The target is a Pseudomonas protein containing a Rap1a immunity protein domain: MLPKIRWAILTVMTMASAQPAFAYTGNDLVDWSRGFDAMQSGGVATWKDGMFVGYVAGVAETVNGVIYCPKREPTHLQNAAIVAKQLKANPEVWAEDASVIVVTALRSVAPCPKP

The starting binder is a nanobody (VHH): QVQLQESGGGLVQAGGSLRLSCAASGTDDIFLYMGWYRQAPGKERELVAGITVLGSTNYADSVKSRFTISRDNAKNTVYLQMNSLKPEDTAVYYCAAKLSFFTGEDYWGQGTQVTVSS

Computed backbone of the complex, before any changes:
Amino acid sequence: MLPKIRWAILTVMTMASAQPAFAYTGNDLVDWSRGFDAMQSGGVATWKDGMFVGYVAGVAETVNGVIYCPKREPTHLQNAAIVAKQLKANPEVWAEDASVIVVTALRSVAPCPKP
Amino acid sequence: QVQLQESGGGLVQAGGSLRLSCAASGTDDIFLYMGWYRQAPGKERELVAGITVLGSTNYADSVKSRFTISRDNAKNTVYLQMNSLKPEDTAVYYCAAKLSFFTGEDYWGQGTQVTVSS
Repeated sequence: MLPKIRWAILTVMTMASAQPAFAYTGNDLVDWSRGFDAMQSGGVATWKDGMFVGYVAGVAETVNGVIYCPKREPTHLQNAAIVAKQLKANPEVWAEDASVIVVTALRSVAPCPKP
Repeated sequence: QVQLQESGGGLVQAGGSLRLSCAASGTDDIFLYMGWYRQAPGKERELVAGITVLGSTNYADSVKSRFTISRDNAKNTVYLQMNSLKPEDTAVYYCAAKLSFFTGEDYWGQGTQVTVSS
């Protein structure tokens, strides 16, 4: 009786699938980037600045050479600045997936050449 | 110019499966978002499933666990695997895609009929 009940409880807990993580949106990018301009102007870097720069860096590295083809290798701060500019200019897309906002911004300045 | 062409629709019995395909032509650019919408008679067009260029997916609640969207970026092609089909899934299915989120231009296919008989 006890081993069967414990086994069933443990099985249910271990077989419960993790729900997919919710995708970040442009609103998350906006939240993380609020202090970005001040940081670049000599202000104190915050944890959210790190999230913003790190997220953009991860996407940029994933799409570099496939979708995003800068002629010289930009720094991660430069890529973040490109995204921050487009984010401010396009508030109508803030509910969209964060990764496609980043890709749209980066490709807009340095698309890869046609095959 | 840019054209989207659906295929794989048809008539199927309830509980059956279909696989829809949508191939893009007229551009070398990779679409940043591709998706499937459907419109049943007398109803408004609704999202079924979407997928980003990085593989992030979203589904309507009515099709979760039964439908699977996937894409091949090299071919600019999106697929919809439809399992455990129900009569309520009967609709014209449309492929849609975006090249850029800032310009707002959407591309649409002509649609393919899916009919699920009981």

Residues are numbered sequentially along each chain, without an antibody numbering scheme. The site is largely helical, spanning target V59 to V63, Q86, V93 and S99 to R107, and is bordered by loops carrying I67, N90, E96, D97 and the tail from P111 to P115. All three of the nanobody's binding loops, CDR1, CDR2 and CDR3, reach it. The structures are models, and every change in binding is an estimate untested by experiment. Each round alters the baseline, the best design so far, which at first is the starting binder.

Round 1 makes two replacements in CDR1, D28L and L32S. Binder D28 lies against target P115, and binder L32 against target V103, T104 and R107. Computed binding goes down sharply, and the model finds no reliable placement for the binder. Serine may be too small and polar to cover the helix as leucine does, though either replacement could be responsible.

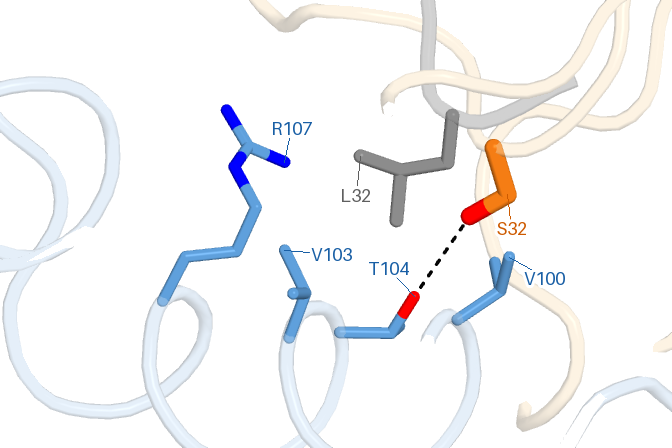
L32S near target V100, V103, T104 and R107, with the old side chain gray, the new one orange and target residues blue. Throughout, dashed lines are the polar contacts of just the one model drawn; the description keeps to bonds found in a majority of the models.

Round 2 combines L54I in CDR2 with F101R in CDR3. Binder L54 only grazes target V59, T62, V63, S99 and V103, while binder F101 rests on target E96 and V100. The pair is predicted to destabilize the complex severely, leaving the pose uncertain. Arginine might seem a natural partner for E96, but it also brings a charge close to nonpolar V100. Its effect cannot be separated from that of the isoleucine.

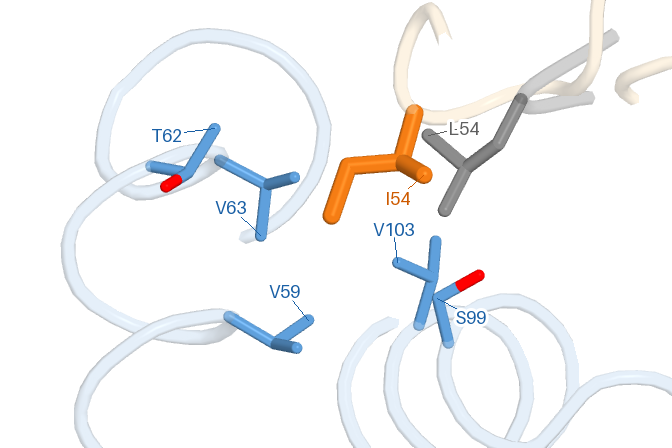
L54I beside target V59, T62, V63, S99 and V103.

Round 3 tries L32Q and S100H. Binder L32 covers target V103, T104 and R107, and binder S100 in CDR3 brushes the last two. Computed binding falls a long way, with no dependable docking arrangement. A polar amide may suit the leucine's pocket poorly, or histidine may crowd the helix.

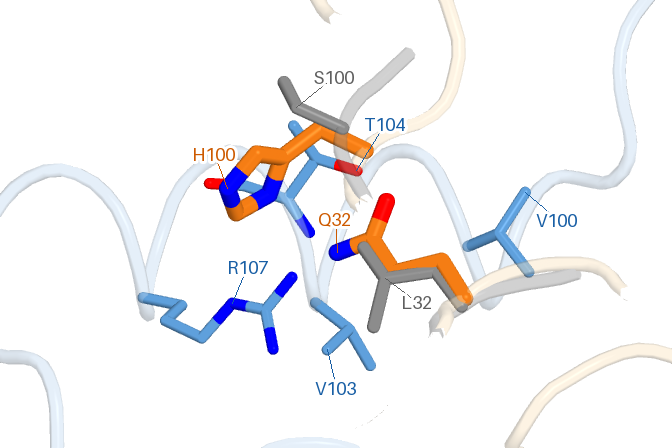
L32Q and S100H, overlaid on the earlier pose, with target V100, V103, T104 and R107.

Round 4 makes a single replacement, F101L, where the binder's ring lies on target E96 and V100. Computed binding goes up. Leucine keeps those partners and adds target V93, I101 and T104, suggesting that a branched aliphatic chain settles into this surface more fully than a flat ring. Elsewhere, binder I30 reaches target I67, binder L32 reaches target V100, and binder V53 trades target I67 for V103. F101L enters the baseline.

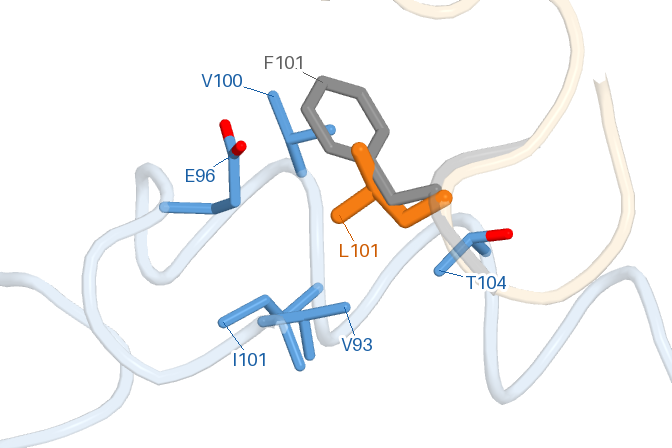
F101L among target V93, E96, V100, I101 and T104.

Round 5 brings L99F and L101Y to CDR3. Binder L99 forms a backbone hydrogen bond with target R107, and binder L101 nestles among target V93, E96, V100, I101 and T104. These replacements are predicted to destabilize the complex. F99 loses the hydrogen bond, and Y101 retreats to E96 and V100, just the partners phenylalanine had. That fits the idea that rings sit less well at 101, although the lost bond may matter too.

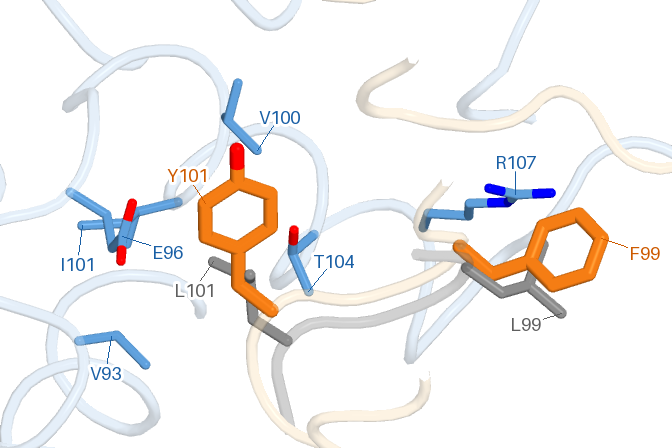
L101Y and L99F with target V93, E96, V100, I101, T104 and R107.

Round 6 pairs T52S in CDR2 with L99S. Binder T52 leans on target V100, and binder L99 has its backbone bond to target R107. Computed binding goes down. S99 of the binder keeps that bond, but S52 hardly reaches V100, and the pose shifts, taking binder L32 off target V103. Binder Y33 gains contact with target W7 and a hydrogen bond to target D97, which apparently do not make up for the lost nonpolar packing.

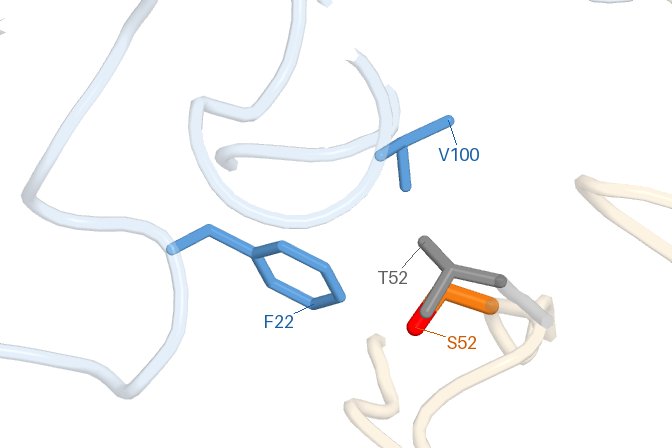
T52S near target F22 and V100.

Round 7 tests D28L with L99P, at the binder positions that meet target P115 and R107, respectively. The prediction is a less stable complex. L28 lies against target K114 instead, and the backbone bond at 99 survives. The binder shifts, however, so that its I30 leaves target I67 and its V53 moves from target V103 back to I67. Proline may constrain CDR3 awkwardly, but the contacts do not single out a cause.

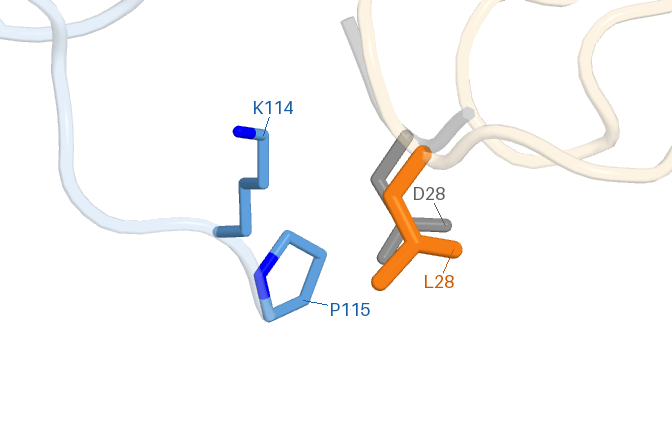
D28L beside target K114 and P115.

Round 8 introduces D28S and L32Y. Binder D28 touches target P115, and binder L32 now spans target V100, V103, T104 and R107. Computed binding drops steeply, and no trustworthy pose emerges. Tyrosine could be too bulky for the space leucine fills, though D28S may contribute.

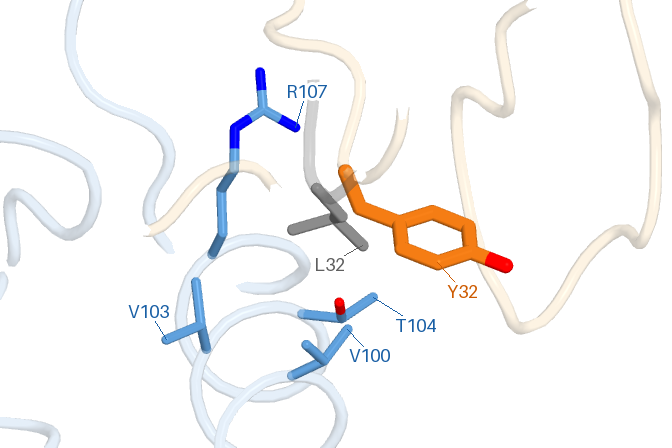
L32Y with target V100, V103, T104 and R107.

Round 9 combines D28W and T52N, replacing binder residues that rest on target P115 and V100, respectively. Together they are predicted to stabilize the complex. W28 spreads over target K114 and P115, where a broad ring can cover the lysine's carbon chain as well as the proline. N52 keeps V100 and adds a hydrogen bond to target D97, as does binder Y33. Either gain could explain the result, and both replacements are carried forward.

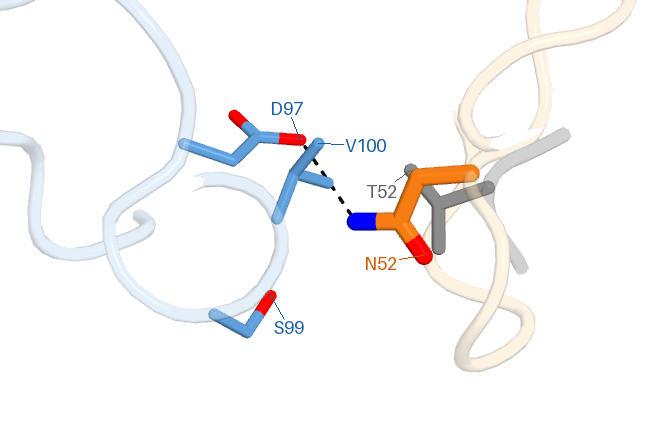
T52N beside target D97, S99 and V100.

Round 10 makes D29L in CDR1 and L54F. Binder D29 skims target R107, while binder L54 sits against target S99. Computed binding rises, and both replacements join the baseline. The pose shifts, with F54 covering target V63, S99 and V103 and L29 lightly meeting target R107, P111 and C112. Binder W28 gains target P113 and a hydrogen bond to the backbone of target C112. Binder Y33 gives up some of its contact with target E96 and D97, so better nonpolar coverage and a closer hold on the tail seem to outweigh that loss.

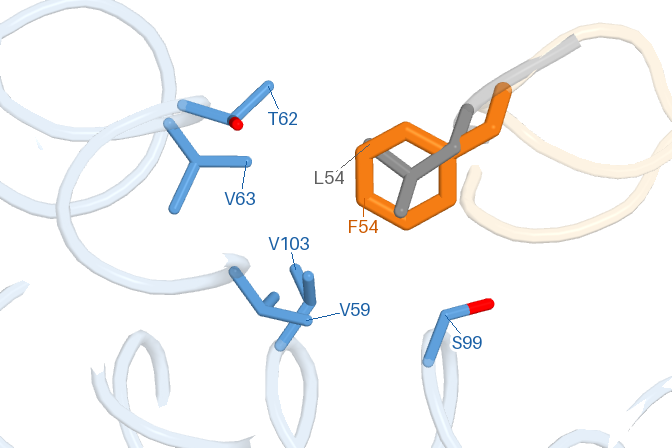
L54F among target V59, T62, V63, S99 and V103.

Round 11 tries I30T and Y33N in CDR1. Binder I30 makes a backbone hydrogen bond to target R107, and binder Y33 bonds to target D97 while lying on V100. The predicted destabilization is large, and the binder has no well-defined position. Both new side chains are more polar and smaller, so the loop may lose nonpolar bulk that seats it.

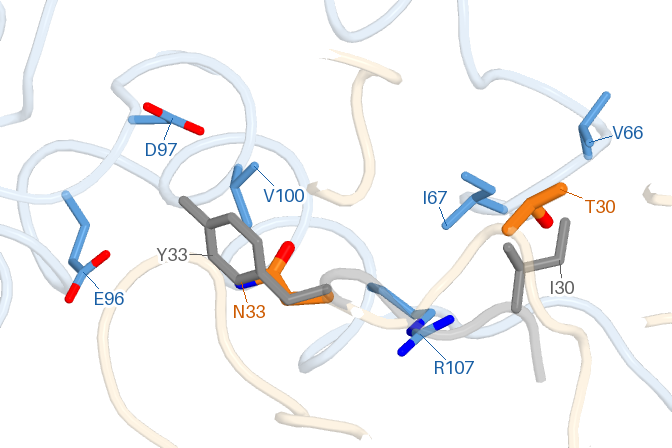
Y33N and I30T, overlaid on the earlier pose, with target V66, I67, E96, D97, V100 and R107.

Round 12 pairs Y33L with G104P in CDR3. Binder Y33 still meets target D97 and V100, whereas binder G104 has no consistent partner on the target. Computed binding goes up, and the baseline takes both. L33 keeps V100 without the bond to D97, which therefore looks dispensable, and binder F102 gains target I101. P104 makes no lasting contact either. It might stiffen CDR3, but the contacts cannot assign the credit.

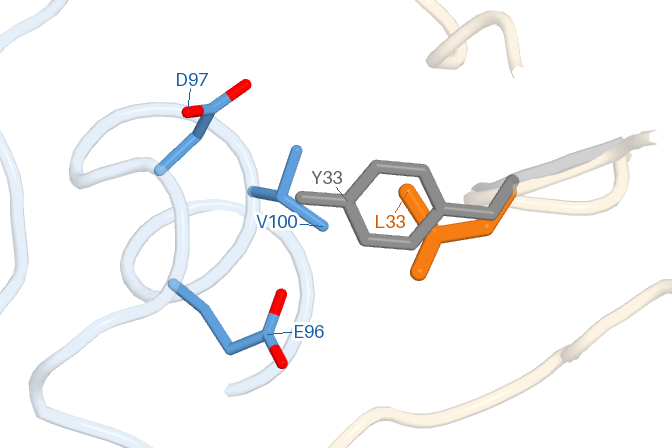
Y33L near target E96, D97 and V100.

Round 13 makes L29V alone, at a binder position in light contact with target R107, P111 and C112. This is predicted to destabilize the complex. V29 grazes only R107, and binder W28 loses its hydrogen bond to C112. Leucine's extra reach probably helps hold the tail against CDR1, so even a lightly touching residue can support a neighbour's interaction.

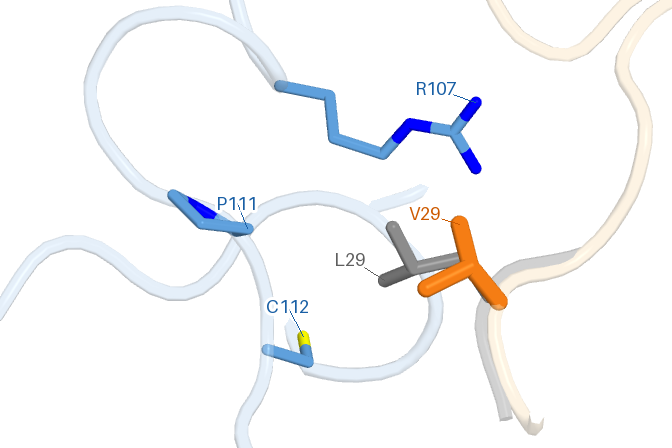
L29V with target R107, P111 and C112.

Round 14 tests L32F and L33Y. Binder L32 lies across target V103, T104 and R107, and binder L33 rests on target V100. Computed binding goes down markedly, with no reliable pose. Earlier baselines accommodated tyrosine at 33, so suspicion falls mainly on a ring crowding position 32, though this round does not isolate it.

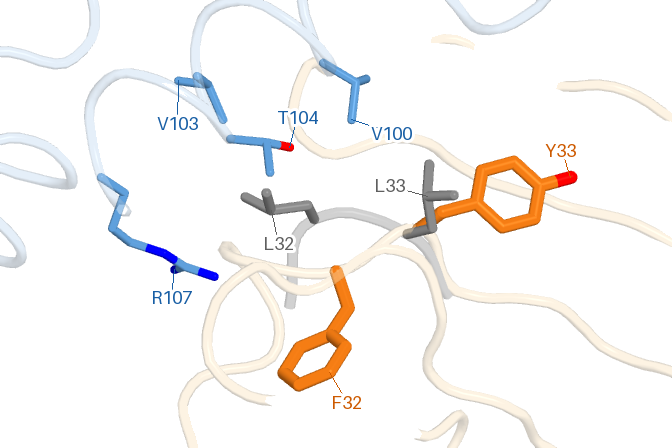
L32F and L33Y, overlaid on the earlier pose, with target V100, V103, T104 and R107.

Round 15 combines N52G and L99F. Binder N52 bonds to target D97 and touches V100, while binder L99 holds target R107 through its backbone. The complex is predicted to be far less stable, and its arrangement is uncertain. Glycine has no side chain to make either of asparagine's contacts, and F99 was accompanied by loss of the R107 bond in round 5, so both may contribute.

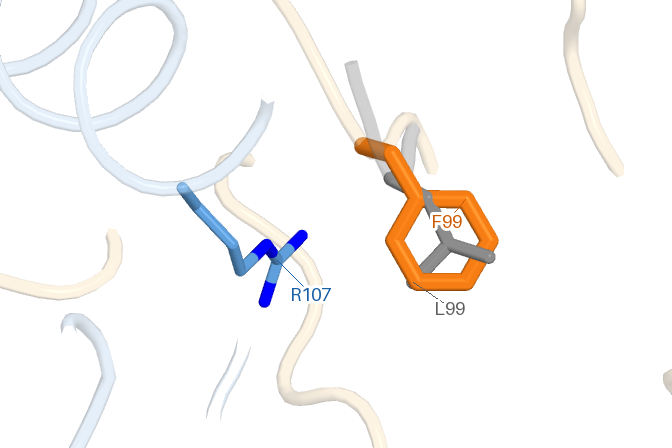
L99F, overlaid on the earlier pose, beside target R107.

Round 16 makes only F54T, where the binder's ring covers target V63, S99 and V103. Computed binding falls sharply. T54 just brushes S99, binder L32 loses target V103, and binder F102 loses target I101, although binder V53 picks up V103. Threonine seems too short and polar for this patch, and the loosening extends to the other loops.

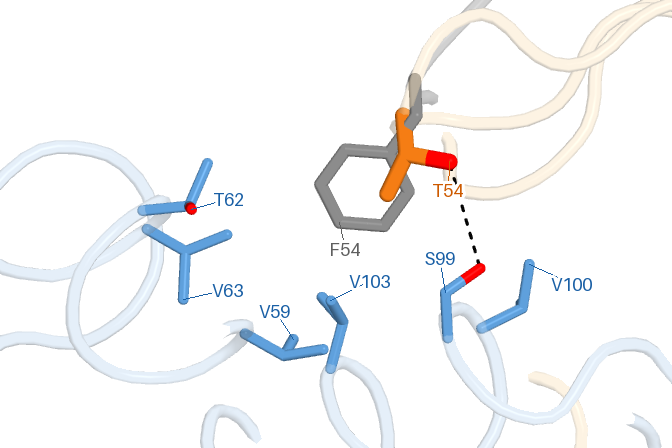
F54T among target V59, T62, V63, S99, V100 and V103.

Round 17 tries S56Y in CDR2 with L101R. Binder S56 lies at the fringe of target D97, and binder L101 contacts target E96, V100, I101 and T104. The pair is predicted to destabilize the complex greatly, with no credible placement. As in round 2, a charge at 101 faces a largely nonpolar surface, though the added tyrosine could also interfere.

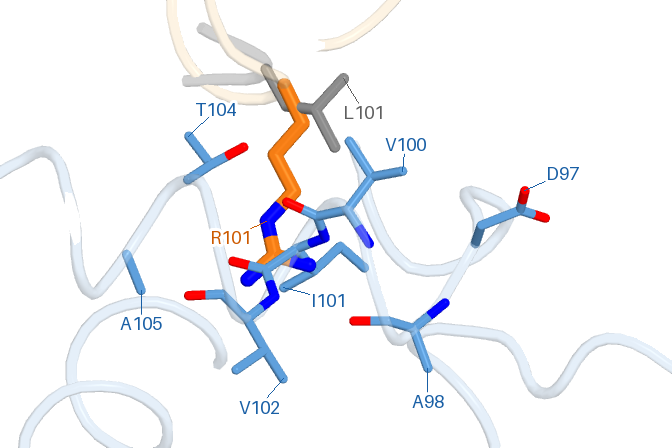
L101R, overlaid on the earlier pose, with target D97, V100, I101 and T104.

The best design is the baseline from round 12, carrying D28W, D29L, Y33L, T52N, L54F, F101L and G104P. Its computed binding is far above that of the starting binder, and its interface is modeled with confidence: QVQLQESGGGLVQAGGSLRLSCAASGTWLIFLLMGWYRQAPGKERELVAGINVFGSTNYADSVKSRFTISRDNAKNTVYLQMNSLKPEDTAVYYCAAKLSLFTPEDYWGQGTQVTVSS

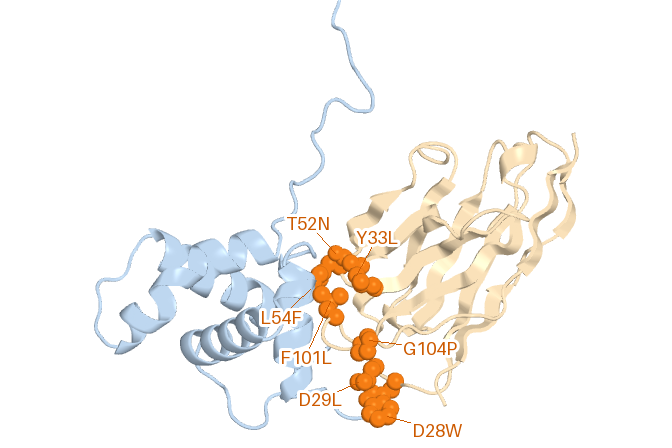
The final complex, with the target pale blue, the binder pale orange and side chains that differ from the start as orange spheres.

For this target, the predictions favor nonpolar side chains of suitable shape along the helix from V100 to R107. Binder positions 32, 33 and 101 are well served by leucine, and 54 by a phenylalanine spanning target V63, S99 and V103. Binder F102 covers target Q86, N90, V93, I101, T104 and A105, but was never varied. At the target's tail, the predictions favor tryptophan at binder 28, supported by leucine at 29. Hydrogen bonds frame this packing, from binder N52 to target D97, from W28 to the backbone of target C112, and from the backbones of binder I30 and L99 to target R107.

The clearest things to avoid, each shown by a single replacement, are threonine at binder 54, valine at 29 and phenylalanine in place of leucine at 101. Paired replacements also argue, less directly, against arginine or tyrosine at 101, small polar residues at 30 and 33, shrinking 52, and giving up leucine at 32 or 99.